Nanobody variants against the co-chaperonin GroES

The target was the co-chaperonin GroES from Parachlamydiaceae: MTAKTKIRPLGDRVVVQRAKAATSKGGILLPDSAQEKPREGHVIAAGPGKLSENGQLEPISVKIGDRILFGAYAGTEVKDNEEDYLILSESDILGILS

The starting nanobody, numbered sequentially along its chain, was: QVQLQESGGGLVQAGGSLRLSCTTSGFADGVLTDSWFRQAPGEEREFVGAIWIFDGTTDYADSVEGRFTISRDNAKNTFYLQMNSLKTEDTAVYYCARKNVEIDSGGNYEILNVWGQGTQVTVSS

The predicted pose of the binder on its target:
Amino acid sequence: MTAKTKIRPLGDRVVVQRAKAATSKGGILLPDSAQEKPREGHVIAAGPGKLSENGQLEPISVKIGDRILFGAYAGTEVKDNEEDYLILSESDILGILS
Amino acid sequence: QVQLQESGGGLVQAGGSLRLSCTTSGFADGVLTDSWFRQAPGEEREFVGAIWIFDGTTDYADSVEGRFTISRDNAKNTFYLQMNSLKTEDTAVYYCARKNVEIDSGGNYEILNVWGQGTQVTVSS
């Protein structure tokens, strides 16, 4: 019937589902090189942020649905039910794509 | 709660085309992807393709890339699978699916895959 996964990211962690890399479709053509290319994904869950040393919450800067760019080796892969997810920290995120 | 219903299945000759529709209803805190899967008799369910709701990015299984296209019509709450250059190997029950997110009162993210009931596609030689 319906598969269900329950995740609560802690701190500045973000759960991401990877998107297929754009090549000639989607308007961005990445350079052809032997170098590792950054990866793209969509945010599916986000933690509240991290506490500063003063105890102030520094809220996370991404939200559900954001398309993000992150390093090729960033994050930890997690399988839950039939799904593959990637957990990043906020610092692993290079940017939010439009 | 999100509900999905497939339509448009049927019998088609190899090399032909068919368009499947998936009508969606209901609401969730977030909708992430709309996708198509298929299952042939005696085999496991197989990913066909997906579209991200927010930016329209698509992804397809290697076996169908270049032949199948996913699209959406937001005004009709419907997404589609356009299947071209059909092969007998494409014969299967096709399911649409939606991945959504609901947030409970404790801040837990519940990621749900909601499935349609399936529509039969038969490709004859």

All structures and changes in binding were predicted by computer, and none was measured experimentally.

W52G+F54H, in CDR2 of the binder, ranked worse than the starting design and was not kept. Neither sequence could be placed reliably on the target, so contacts could not explain the cost of replacing these aromatic residues.

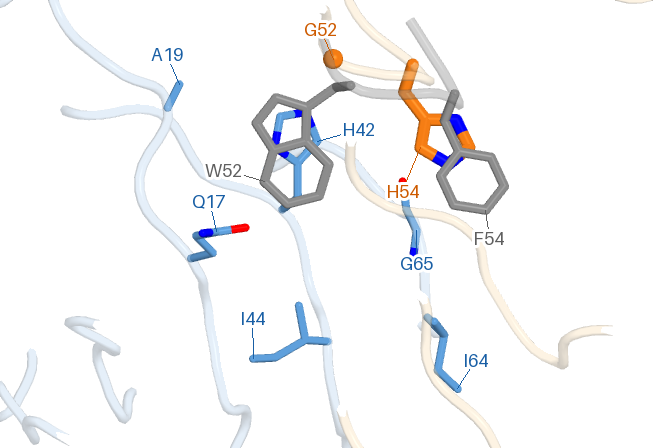
W52G+F54H, with old side chains in gray, new ones in orange, and target residues including Gln17, His42, Ile44 and Ile64 in blue. These views use one predicted model apiece and draw its polar contacts as dashes; only those that persist from model to model count as bonds in the text.

F54K ranked far better and became the parent sequence. The binder now took up a defined position, with Lys54 resting against target Gly65 and forming a salt bridge with target Asp66. This charge pairing, which phenylalanine cannot provide, probably helped anchor CDR2.

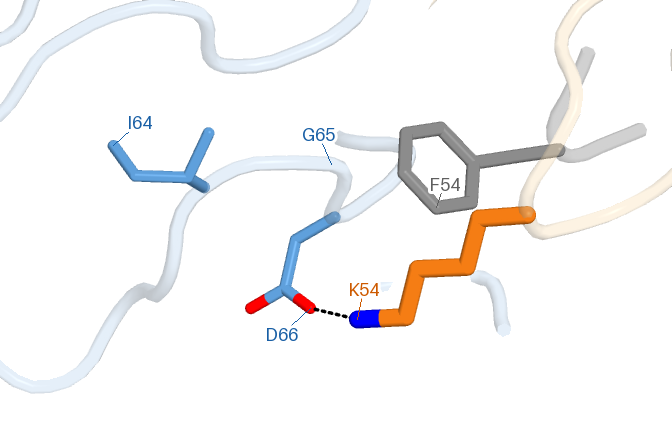
F54K beside target Ile64, Gly65 and Asp66.

G107E+I111Y, in CDR3, was a far poorer predicted binder. Gly107 had grazed target Ile7, Arg8 and Pro9, whereas glutamate found no stable partner. Tyr111 retained the isoleucine's backbone hydrogen bond to target Thr5 and its packing against Ile44, and added contacts with Thr5. However, the binder lost its hold on target Lys20 and a hydrogen bond to Gln17. Neither mutation could be blamed alone, and both were dropped.

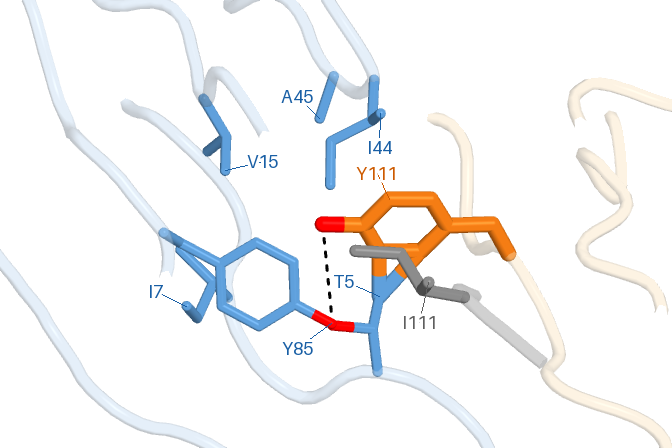
I111Y among target Thr5, Ile7, Ile44 and Tyr85.

K54L+I111T ranked far worse than the parent sequence and yielded no reliable complex. Leucine cannot form the salt bridge to target Asp66, and threonine offers less nonpolar surface to target Ile44, so either change may have contributed.

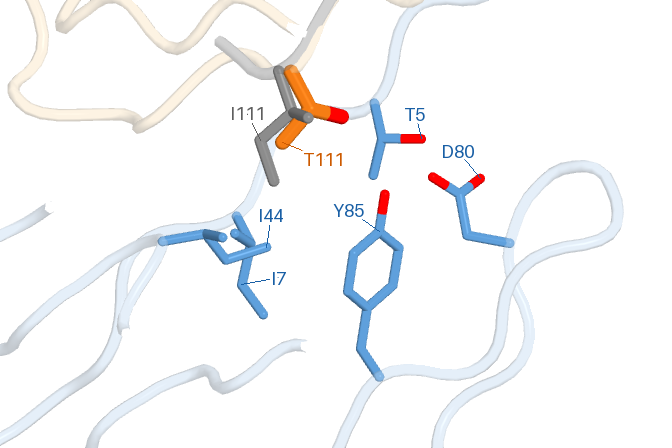
I111T near target Thr5, Ile7, Ile44 and Tyr85.

G107N+I111D was predicted to weaken binding greatly. Asn107 only brushed the target. Asp111 kept the backbone bond to target Thr5 and hydrogen-bonded to Tyr85, but no longer packed against Ile44. Binder Asp59 also traded its bond to the target Lys20 backbone for salt bridges with Arg18 and Lys20. Placing a charge beside a hydrophobic patch may have cost more than the new polar contacts returned.

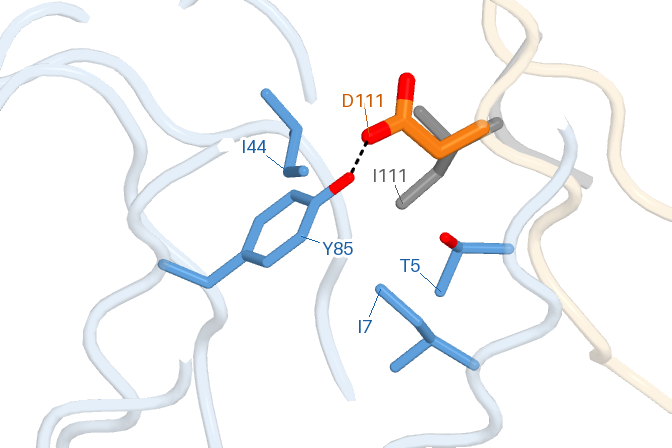
I111D with target Thr5, Ile7, Ile44 and Tyr85.

Y109V ranked worse. Binder Tyr109 had lain against target Pro9, Ala45, Ala46 and Ile64 and hydrogen-bonded to the Ala46 backbone. Valine preserved the main-chain bond to target Ile7 but packed only against Ala45, suggesting that it was too short to cover this surface.

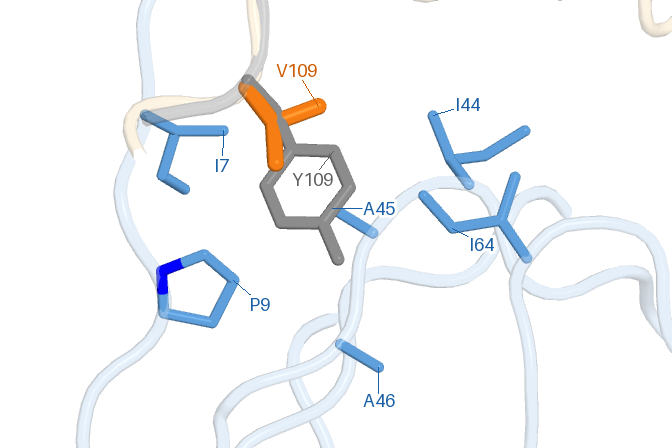
Y109V among target Ile7, Pro9, Ala45, Ala46 and Ile64.

I111W gave a poorer predicted binder. Tryptophan kept the isoleucine's contacts and spread onto target Ile7, Val15 and Tyr85. Elsewhere, binder Phe47, Lys99 and Asn113 lost contacts with target Lys20, Gln17 and Glu83, respectively. The bulky ring apparently gained local packing at the expense of the wider fit.

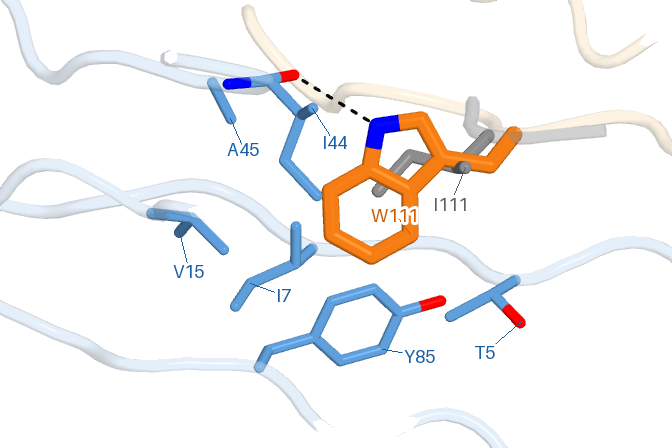
I111W beside target Thr5, Ile7, Val15, Ile44 and Tyr85.

With K99H, the design ranked far worse. Binder Lys99 had formed a salt bridge with target Glu83 and hydrogen bonds with Gln17 and Tyr85, whereas the variant had no dependable binding position. Histidine is shorter and mostly neutral, and probably could not sustain this network.

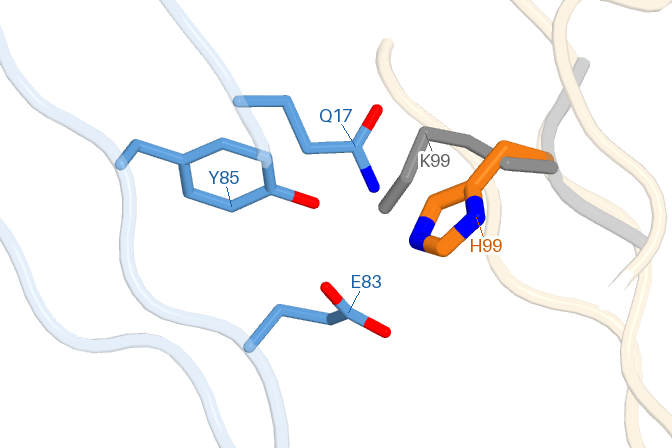
K99H with target Gln17, Glu83 and Tyr85.

G106K+Y109A was predicted to weaken binding. Binder position 106 made only glancing contact with target Arg8 before and after. Ala109 held the backbone bond to target Ile7 but lost all the tyrosine's other contacts, the likelier cause given the valine result.

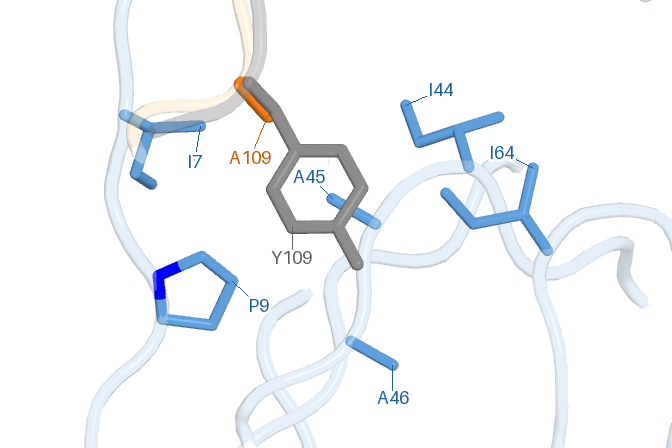
Y109A near target Ile7, Pro9, Ala45, Ala46 and Ile64.

W52K+T57Y ranked far worse, and its placement on the target was uncertain. In the parent sequence, Trp52 covered target Gln17, His42 and Ile44, while Thr57 also leaned on His42. Loss of the broad indole surface, crowding by tyrosine, or both could have been responsible.

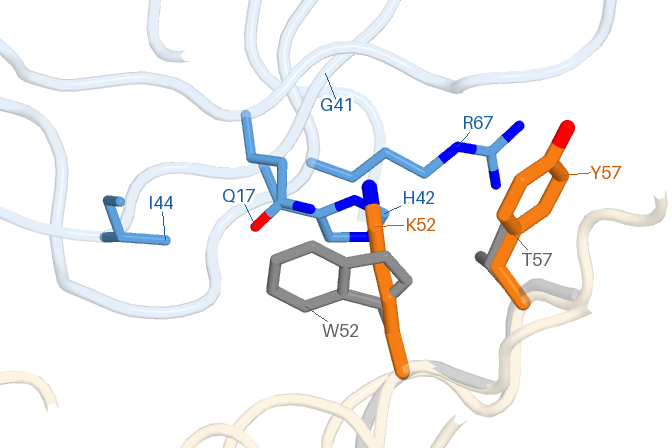
W52K+T57Y laid onto the earlier design's pose, with target Gln17, His42, Ile44 and Arg67.

G30I+E110D was predicted to strengthen binding, and both mutations joined F54K in the parent sequence. In CDR1, Ile30 reached target Ile64, where glycine had made no lasting contact. In CDR3, Asp110 kept the glutamate's salt bridge to target Lys4 and added one to Lys6. Binder Val114 also met target Thr2, while binder Asn108 left Lys6. Both hydrophobic packing and charge pairing were plausible sources of the gain.

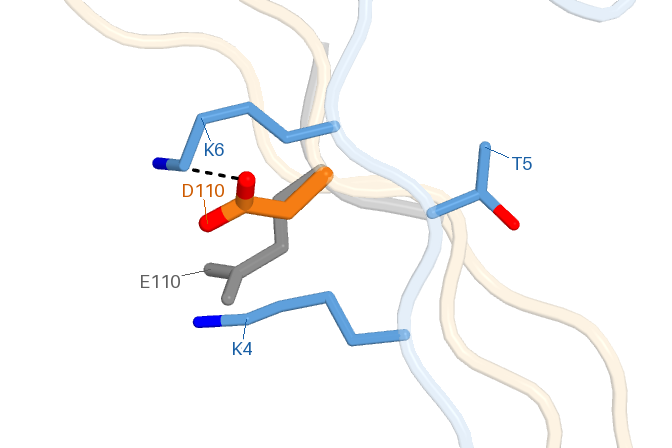
E110D beside target Lys4, Thr5 and Lys6.

K99H, applied to the new parent sequence, again made a far poorer predicted binder with no well-defined complex. Here Lys99 had hydrogen-bonded only to target Tyr85, which suggested that its reach or charge mattered even without a direct salt bridge to target Glu83.

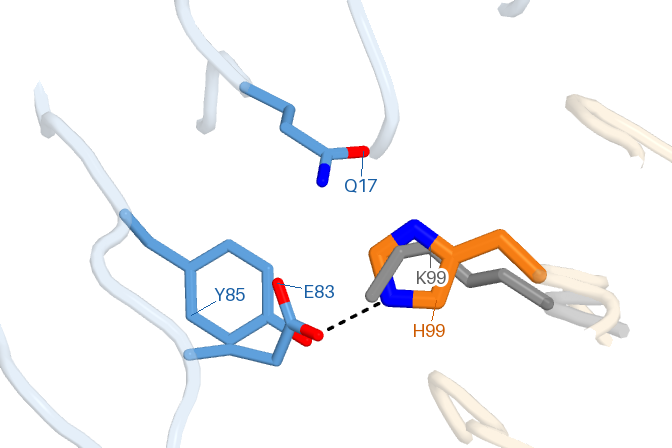
K99H near target Gln17, Glu83 and Tyr85.

D59I ranked far worse. Binder Asp59 had rested against target Lys20 and hydrogen-bonded to its backbone, while isoleucine made no persistent contact. Packing against target His42 by binder Thr57, and against target Thr2 by binder Val114, also disappeared. A nonpolar side chain cannot accept a hydrogen bond, which probably loosened this edge of the interface.

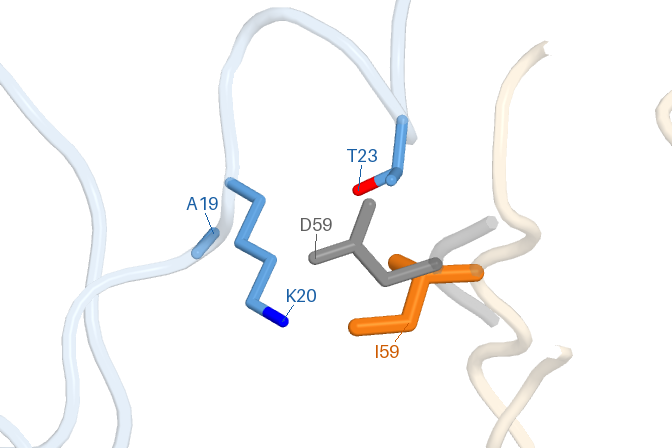
D59I with target Ala19, Lys20 and Thr23.

I30M+D59Q was a poorer predicted binder than the parent sequence. Met30 extended beyond target Ile64 to Ile44 and Gly65, but Gln59 lost the aspartate's grip on target Lys20. The binder shifted, and its Trp52 left target His42 and Ile44 for Lys20. The result was consistent with a preference for aspartate at position 59, although methionine may also have driven the movement.

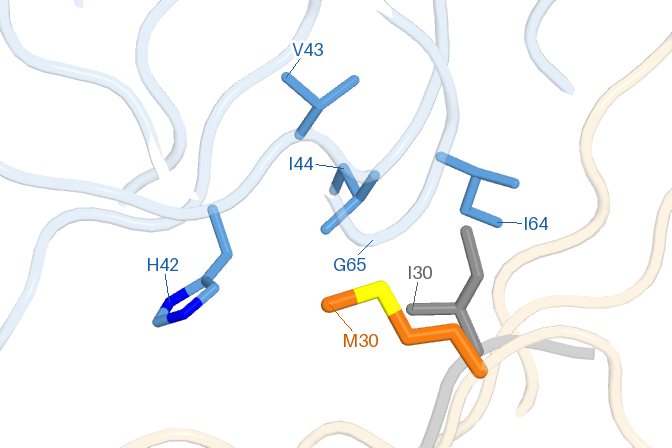
I30M, with the old binder laid onto the new pose, near target Ile44, Ile64 and Gly65.

L32F+D55E ranked worse. Phe32 kept the leucine's contact with target Ile44 and added Ile64 and Gly65, while Glu55 maintained the hydrogen bond to target His42 and also packed against it. Binder Thr57 and Val114, however, parted from target His42 and Thr2. The larger side chains may have disturbed the fit, but the contacts gave no clear cause.

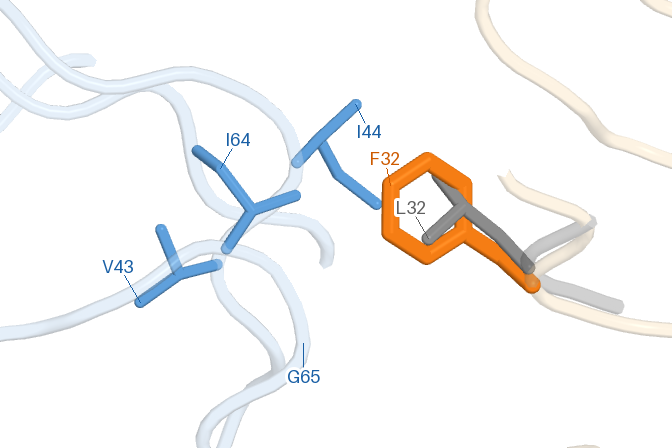
L32F beside target Val43, Ile44, Ile64 and Gly65.

T33R+N113D gave a better predicted binder and became the parent sequence. Binder Thr33 had lacked a regular partner, whereas Arg33 formed a salt bridge with target Glu83. Asp113 kept the backbone bond to target Ala3 and gained a hydrogen bond to Tyr85, although it sat near the like-charged Glu83. Binder Leu32 gained packing on target Ile64, and some packing on target Lys20 and Ala46 was lost. The arginine may have offset the repulsion, but the mutations were not tested separately.

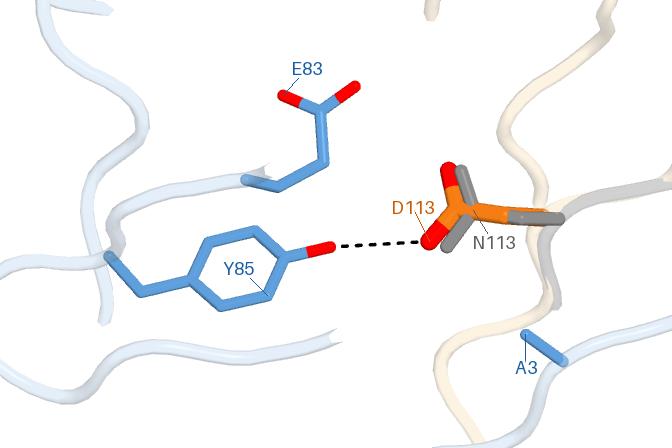
N113D with target Ala3, Glu83 and Tyr85.

R33Y+I111L was predicted to weaken binding sharply. Tyr33 exchanged the salt bridge to target Glu83 for packing and a hydrogen bond with Gln17, possibly leaving the repulsion between binder Asp113 and target Glu83 unbalanced. Leu111 kept its backbone bond but packed against target Thr5, Ile7 and Tyr85 instead of Ile44, so side-chain branching may also have mattered.

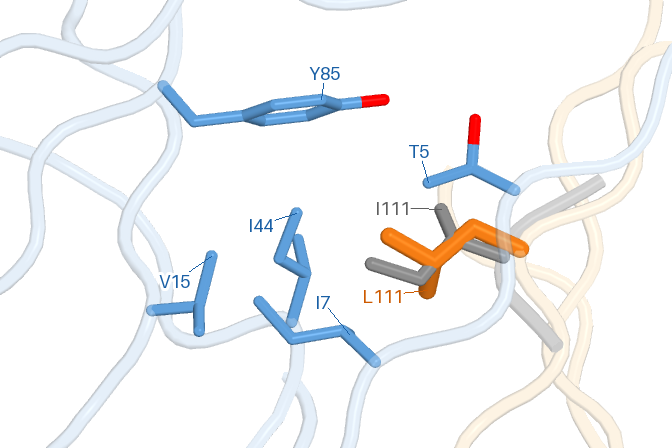
I111L among target Thr5, Ile7, Ile44 and Tyr85.

G107I ranked worse and was not retained. Isoleucine packed against target Arg8, where glycine had only skimmed target Ile7 to Pro9, and binder Tyr109 regained packing on target Ala46. These contacts did not explain the decline, though the loop may have depended on glycine's backbone flexibility.

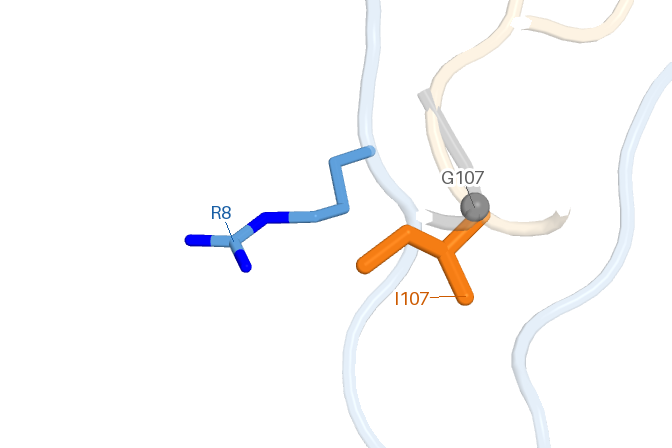
G107I beside target Arg8.

The best design overall carried G30I+T33R+F54K+E110D+N113D and ranked far better than the start, with an interface predicted at moderate confidence. Its sequence was: QVQLQESGGGLVQAGGSLRLSCTTSGFADIVLRDSWFRQAPGEEREFVGAIWIKDGTTDYADSVEGRFTISRDNAKNTFYLQMNSLKTEDTAVYYCARKNVEIDSGGNYDILDVWGQGTQVTVSS

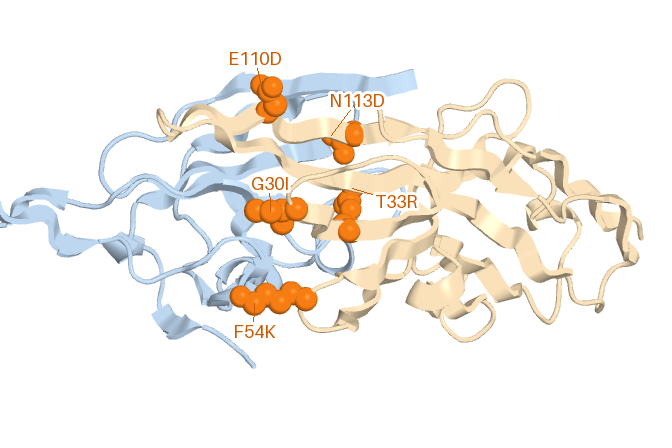
The final complex, with the target in pale blue, the binder in pale orange and side chains that differ from the start as orange spheres.

The predictions favored a binder whose backbone paired with the target's N-terminal strand, with binder Tyr109, Ile111, Asp113 and Trp115 bonding to target Ile7, Thr5, Ala3 and Met1. Side chains along this stretch mattered as well: the preferred residues were a large aromatic at 109, spanning target Pro9, Ala45 and Ile64, and isoleucine at 111, against Ile44. Binder Ile30, Leu32 and Trp52 completed the nonpolar cover over target Ile44 and Ile64.

Around this core, the predictions favored lysine at binder position 54 for target Asp66, lysine at 99 for target Tyr85, and aspartate at 59 for the target Lys20 backbone, each supported by a single mutation. Support for binder Ile30, Asp113, Arg33 opposite target Glu83, and Asp110 opposite target Lys6 came only from paired mutations. The rankings argued against removing the binder's polar anchors, shrinking Tyr109, or replacing Gly107 or Ile111. Larger side chains that added local contacts while disrupting others generally made poorer predicted binders.